Student: The target is KorC from Enterobacterales: MSKAKEQLARESAIAEGLNPNTLLPFSSGWERPAGEDMRIILRMAGFTGSMAANYAGVEARQIRRWVAGEPPATYAGWCLLVVAAGLGYIPQ

The starting nanobody is: QLQLVESGGGLVQAGGSLRLSCTASGSTLFMGWFRQGPGKEREFVAVIVTASGSTYYVDSVKGRFTISRDNAKNTLYLQMNSLKSEDTAVYYCAAQSAGDPDNLYWGKGTRVTVSS

This is the structural model for those sequences.
């Protein structure tokens, strides 16, 4: 099972500066990712902006807007990128 | 296949120190230590990101344990100071391979016993 892999990936992201509250369930104190959180997750996923857009089902400009925080990523968009980065599903 | 070879476990008195080593056979994205105490689930201890050297620790070991790497030797270390009986566990080296990033690789484990 990949639980330990996902945990090690999460702790590595936190070591790089990811806000750990972006990994909380929506109803349990989820904080919206800032630009740096987005950059960490995209880097760990190995995604260009166009790859992230294709994965999340949005236009590439939407990814750039999420990185700029204008607006911040949606919870659903964020959860998809977190899975792509190897951090697993955010628990419900 | 990434291979991880651990060493350095043993019996040590409470308050003592021990250094664990883990040599990797190939490139890694990050490496870390997990441990499993008697009757307990395996728990995260510490991680180091290979490229940046950034580290993170579980709260119970902060200030006592130091994770580090010798990049030239591709070797991970865990310096364990001020050891307590609750640190008794089998310690496992783990790594995410750069060449096979979908898989986490594990060492066989090295036993640490802290006597009171």
């Amino acid at each position: 099972m990949s639980k330990a892999k996902e945990q090690l990936a999460r702790e590595s992201a936190i070591a790089e500066g990811l806000n750990p509250n972006t990994l909380l369930p929506f109803s349990s104190g989820w904080e919206r990712p800032a630009g740096e959180d987005m950059r960490i997750i995209l880097r760990m996923a190995g995604f260009t902006g166009s790859m992230a857009a294709n994965y999340a089902g949005v236009e590439a400009r939407q990814i750039r807007r999420w990185v700029a925080g204008e607006p911040p990523a949606t919870y659903a968009g964020w959860c998809l990128l977190v899975v792509a980065a190897g951090l697993g599903y955010i628990p419900q | 296949q990434l291979q991880l070879v651990e060493s350095g476990g043993g019996l040590v008195q409470a308050g003592g120190s021990l250094r664990l080593s883990c040599t990797a056979s190939g490139s890694t994205l990050f490496m870390g230590w997990f441990r499993q105490g008697p009757g307990k689930e395996r728990e995260f201890v510490a991680v180091i990101v290979t490229a940046s050297g950034s580290t993170y620790y579980v709260d119970s070991v902060k200030g006592r344990f130091t994770i580090s790497r010798d990049n030239a030797k591709n070797t991970l270390y865990l310096q364990m100071n001020s050891l307590k009986s609750e640190d008794t566990a089998v310690y496992y080296c783990a790594a995410q391979s750069a060449g096979d990033p979908d898989n986490l690789y594990w060492g066989k484990g090295t036993r640490v016993t802290v006597s009171s």

Tutor: All structures and effects here come from computation, not experiment.

Student: What does replacing the binder's phenylalanine 30, numbered sequentially, do if it goes to tyrosine? Phe30 rests against the target's Leu8, Ala9 and Ser12.

Tutor: Predicted affinity rises, and this mutant becomes the template for further replacements. Tyr30 keeps KorC's Leu8 and Ser12 and trades Ala9 for Met44, while binder Phe44 loses Leu8. The hydroxyl may add useful reach while preserving the ring's fit.

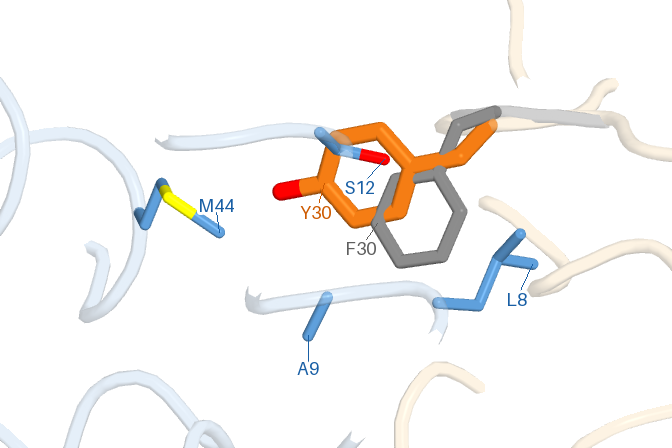
Phenylalanine 30 (gray) to tyrosine (orange), with target Leu8, Ala9, Ser12 and Met44 (blue). Each close-up shows one of several predicted models, with close polar atoms joined by dashes; the text counts only contacts that most of the models share.

Student: And tyrosine 30 to tryptophan, against the target's Leu8, Ser12 and Met44?

Tutor: This mutant is far less likely to bind, by the model, so Tyr30 stays. No reliable complex emerges; the double ring is probably too bulky here.

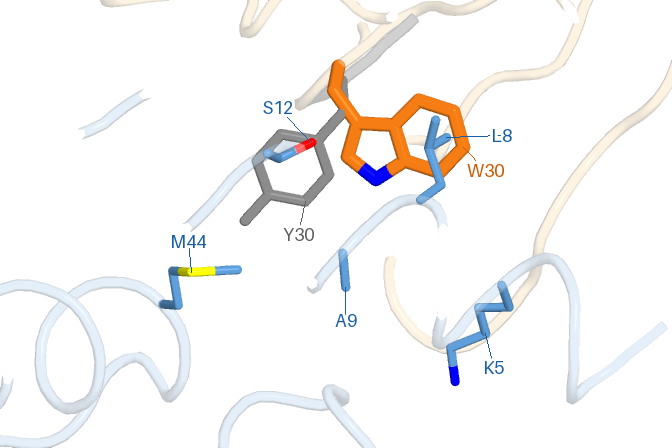
Tyrosine 30 to tryptophan, overlaid on the template's pose, near target Leu8, Ser12 and Met44.

Student: Binder Val49 touches KorC's Ser12 and Glu16. What about valine 49 to asparagine?

Tutor: Predicted affinity falls sharply, and the binder's placement becomes uncertain. Although both neighbors are polar, valine presumably fits against their carbon atoms, whereas an amide needs well-placed hydrogen bonds to repay shedding water.

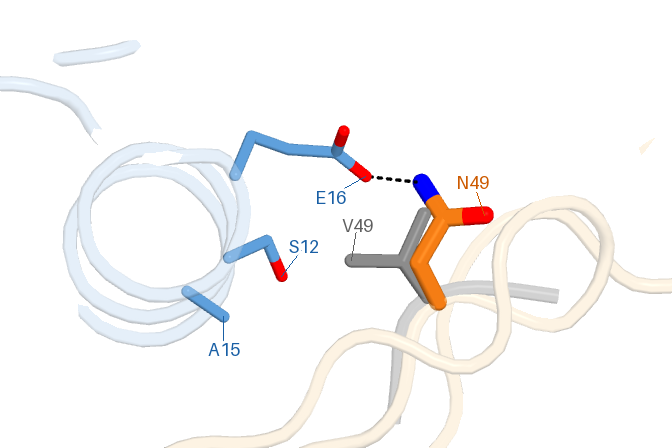
Valine 49 to asparagine, beside target Ser12, Ala15 and Glu16.

Student: What happens with alanine 94 to histidine? Ala94 only grazes the target's Leu8.

Tutor: It is predicted to bind much worse, with no dependable arrangement of the two chains. A light contact need not mean spare room, and the ring may crowd its surroundings.

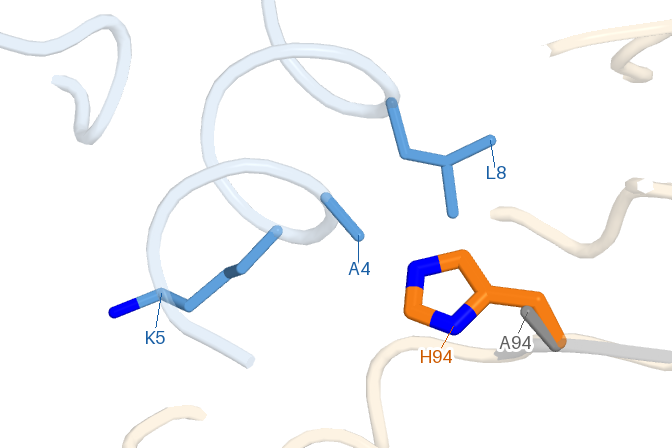
Alanine 94 to histidine, overlaid on the template's pose, with target Ala4, Lys5 and Leu8.

Student: How about valine 47 to isoleucine, where the binder meets KorC's Leu8, Glu11 and Ser12?

Tutor: That replacement is predicted to diminish binding greatly. There are no trustworthy new contacts to inspect, but valine may fit this helix so closely that one extra carbon is too much.

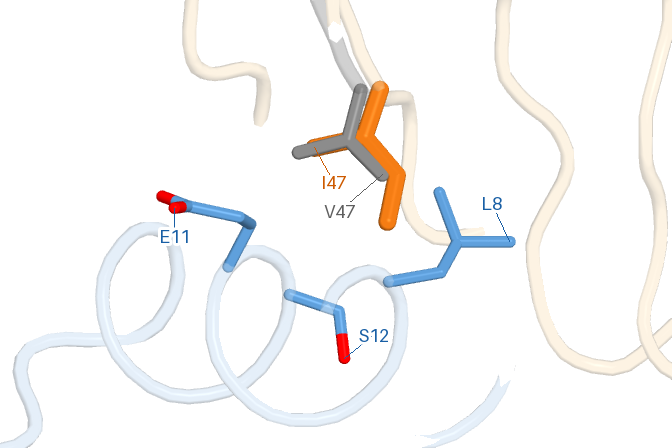
Valine 47 to isoleucine, facing target Leu8, Glu11 and Ser12.

Student: Binder Tyr56 lies against the target's Glu11, Ile14 and Ala15. What does tyrosine 56 to glycine do?

Tutor: The mutant is predicted to bind better and becomes the template. Gly56 hardly reaches Ala15, but binder Phe44 regains target Leu8. Removing the ring perhaps lets the neighboring surface settle against the helix.

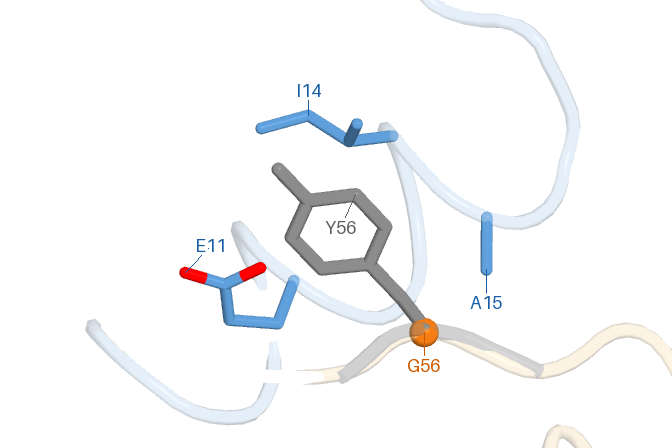
Tyrosine 56 to glycine, with target Glu11, Ile14 and Ala15.

Student: And serine 52 to threonine? Ser52 hydrogen-bonds to KorC's Glu16.

Tutor: Predicted affinity is about level, so the template keeps serine. Threonine preserves the bond and adds packing against Glu16, while binder Phe44 loses target Leu8. The gain and loss may cancel.

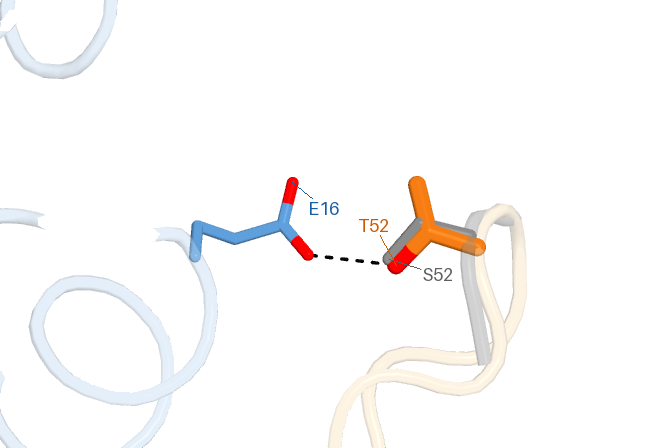
Serine 52 to threonine, beside target Glu16.

Student: Binder Leu104 contacts the target's Ala4 and Lys5. How does leucine 104 to tyrosine fare?

Tutor: By the model, it is less likely to bind. Tyr104 keeps both contacts and reaches target Leu8, but binder Phe44 loses that same residue. The larger ring may disturb existing packing.

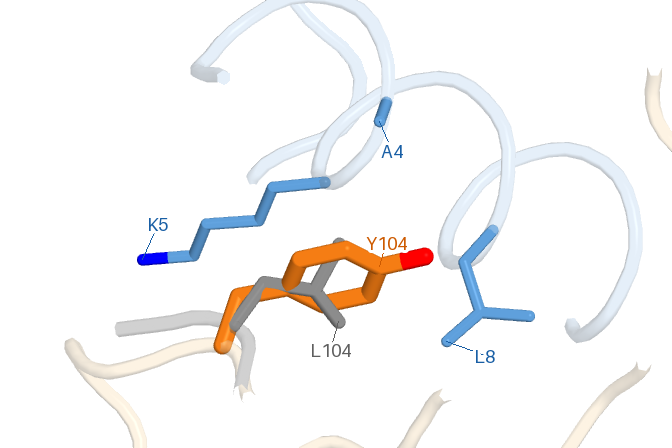
Leucine 104 to tyrosine, with target Ala4, Lys5 and Leu8.

Student: What about glycine 32 to valine? Gly32 just brushes KorC's Leu8.

Tutor: Predicted affinity drops steeply, and no convincing complex forms. Having no side chain here probably leaves a hollow for Leu8, which valine would obstruct.

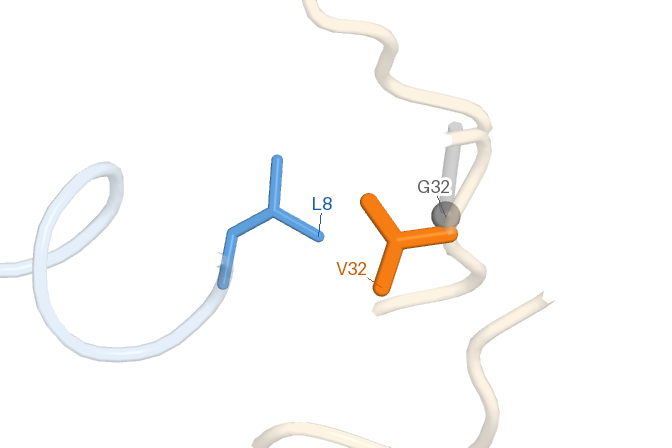
Glycine 32 to valine, near target Leu8.

Student: Binder Ser54 touches the target's Ala15 and hydrogen-bonds to its Glu16. What follows from serine 54 to tryptophan?

Tutor: Much worse binding is predicted, without a credible docking position. Tryptophan removes the hydroxyl and adds considerable bulk, and either could be responsible.

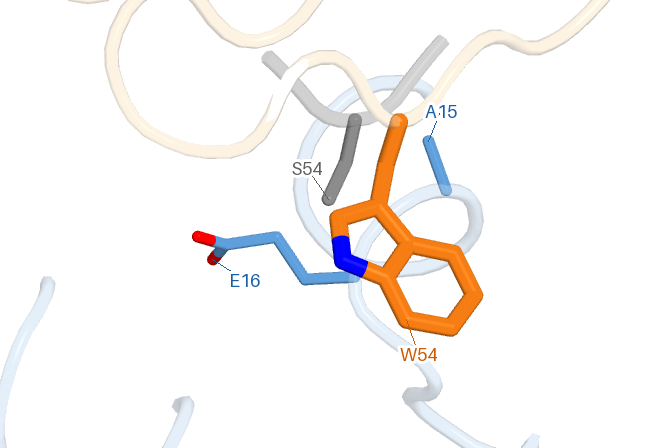
Serine 54 to tryptophan, beside target Ala15 and Glu16.

Student: And asparagine 103 to threonine? Asn103 makes only glancing contact with KorC's Lys5.

Tutor: This is predicted to boost binding, and Thr103 joins the template. Its own contact remains marginal, but the backbone of binder Pro101 gains a hydrogen bond to Lys5, while binder Tyr30 loses target Met44. The branched threonine may shape the loop so that a backbone carbonyl faces the lysine.

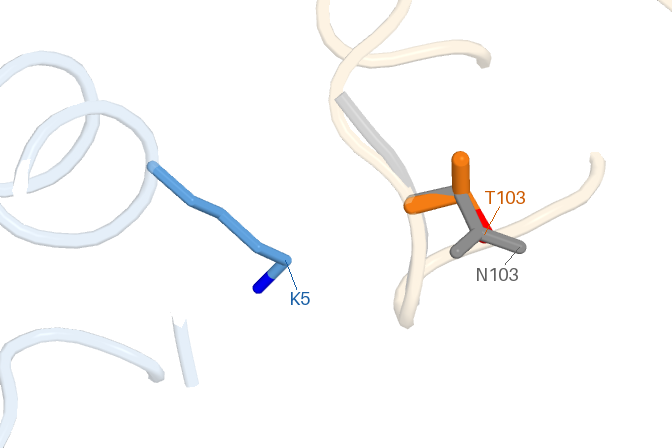
Asparagine 103 to threonine, near target Lys5.

Student: Binder Gln96 also skims the target's Lys5. What does glutamine 96 to valine change?

Tutor: Predicted affinity hardly moves, so Gln96 stays. Valine sits more fully against Lys5, but that extra contact apparently brings little net benefit.

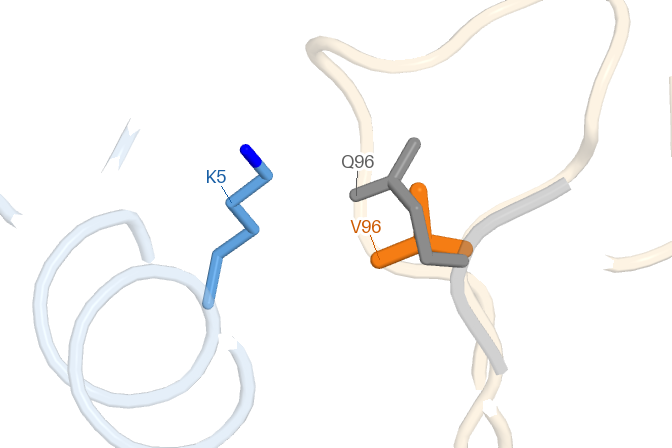
Glutamine 96 to valine, with target Lys5.

Student: What about serine 52 to tyrosine, given the serine's hydrogen bond to KorC's Glu16?

Tutor: The model makes this mutant far less likely to bind. Tyr52 touches Glu16 without bonding to it, and the bond from binder Pro101 to target Lys5 disappears too. Unlike serine or threonine, tyrosine probably holds its hydroxyl too far from the backbone.

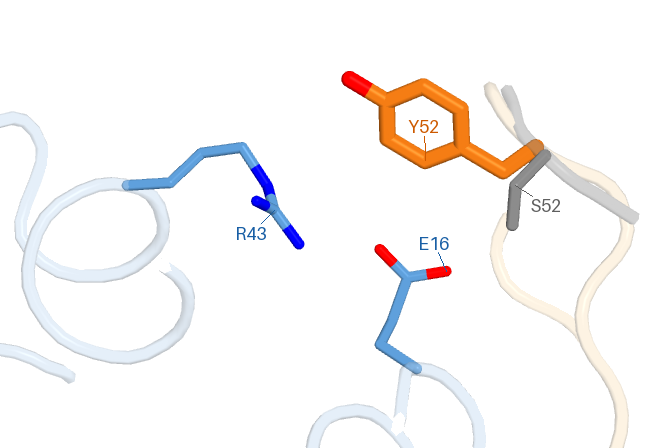
Serine 52 to tyrosine, with target Glu16 and Arg43.

Student: And leucine 104 to isoleucine, against the target's Ala4 and Lys5?

Tutor: Predicted affinity falls a long way. Ile104 retains both partners, yet binder Tyr30 loses the contact it has with target Ala9 in this template, and binder Phe44 loses target Leu8. Branching nearer the backbone may shift how the binder sits.

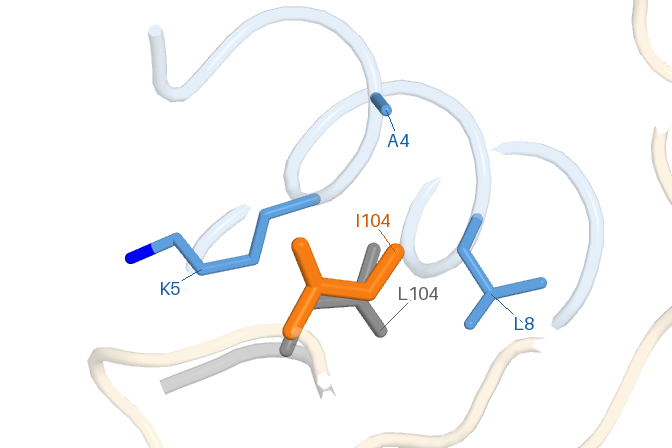
Leucine 104 to isoleucine, near target Ala4, Lys5 and Leu8.

Student: How does alanine 94 to leucine do, starting from alanine's faint contact with KorC's Leu8?

Tutor: It is predicted to bind far worse. Leu94 presses on Leu8, but binder Phe34 and Phe44 both lose that residue, and binder Tyr30 loses target Ala9. Phe34 gains target Gln7, and the backbone of binder Asp102 bonds to target Lys5, apparently without compensating. As with histidine, bulk seems to be the problem.

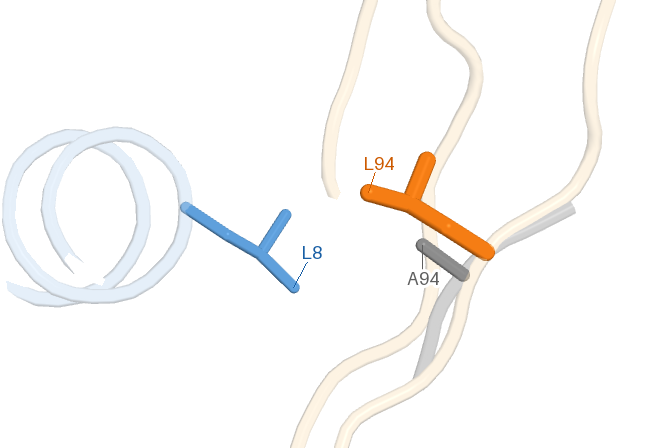
Alanine 94 to leucine, beside target Leu8.

Student: Binder Thr55 scarcely meets the target's Ala15. What about threonine 55 to isoleucine?

Tutor: The replacement is predicted to diminish binding. Ile55 is just as peripheral, and binder Pro101 loses its bond to target Lys5. The local contacts do not explain that distant effect.

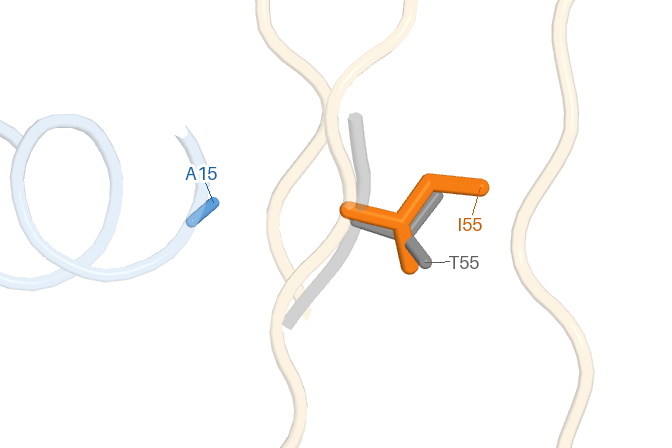
Threonine 55 to isoleucine, near target Ala15.

Student: And threonine 103 to glutamine, where threonine lightly brushes KorC's Lys5?

Tutor: The mutant is about as likely to bind, by the model, and Thr103 stays. Gln103 also only grazes Lys5. Since glutamine does as well, any loop effect seems not to require threonine's branching, and the contacts leave asparagine's disadvantage unexplained.

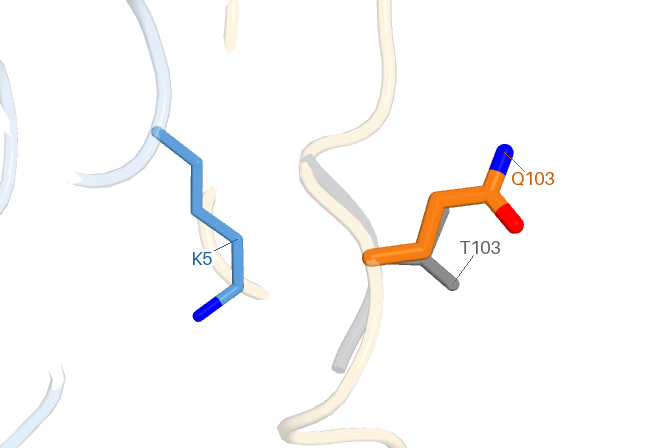
Threonine 103 to glutamine, with target Lys5.

Student: What does serine 54 to tryptophan do on the present template? Ser54 still touches the target's Ala15 and bonds to its Glu16.

Tutor: Predicted affinity again falls sharply, with no reliable placement. Thr103 does not rescue the replacement, which suggests a local need for a small hydrogen-bonding residue.

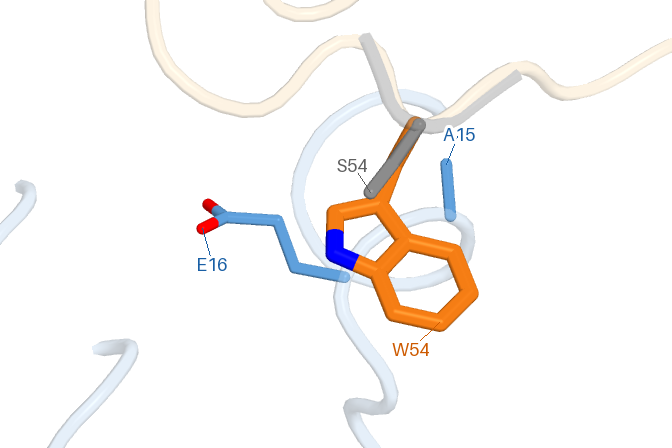
Serine 54 to tryptophan, with target Ala15 and Glu16.

Student: Which design comes out best overall?

Tutor: The best is this template: QLQLVESGGGLVQAGGSLRLSCTASGSTLYMGWFRQGPGKEREFVAVIVTASGSTGYVDSVKGRFTISRDNAKNTLYLQMNSLKSEDTAVYYCAAQSAGDPDTLYWGKGTRVTVSS

It combines phenylalanine 30 to tyrosine, tyrosine 56 to glycine and asparagine 103 to threonine. It is predicted to bind far better than the start, with a confidently modelled interface.

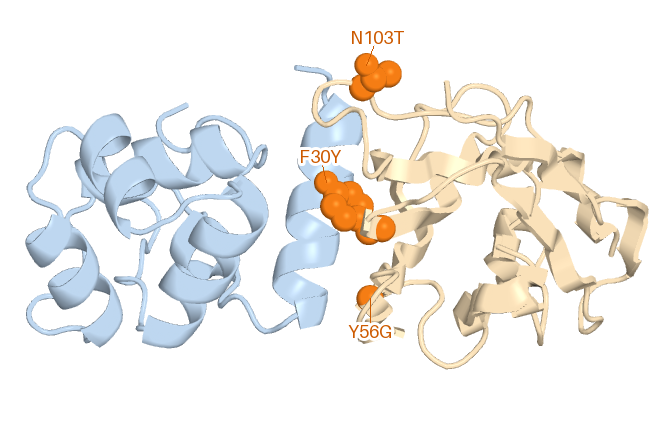
The final complex, with KorC pale blue, the binder pale orange and side chains differing from the start as orange spheres.

Student: So what does this target want from a binder?

Tutor: The predictions favor a close, largely hydrophobic fit along KorC's helix from Ala4 to Glu16. The binder's Tyr30, Phe34, Phe44 and Val47 surround target Leu8, while its Leu104 and Trp106 cover target Ala4. At the other end, binder Val49 supplies compact nonpolar packing, and small hydroxyl side chains at 52 and 54 bond to target Glu16. Glycine is preferred to tyrosine at binder position 56, and threonine or glutamine suits 103, in the loop whose Pro101 backbone bonds to target Lys5.

On the binder, the predictions argue against added bulk at 32, 47 and 94, tryptophan at 30, large rings at 52 and 54, asparagine at 49, isoleucine at 55, and isoleucine or tyrosine at 104. Extra contact with target Leu8 is disfavored when it costs the aromatic packing already there.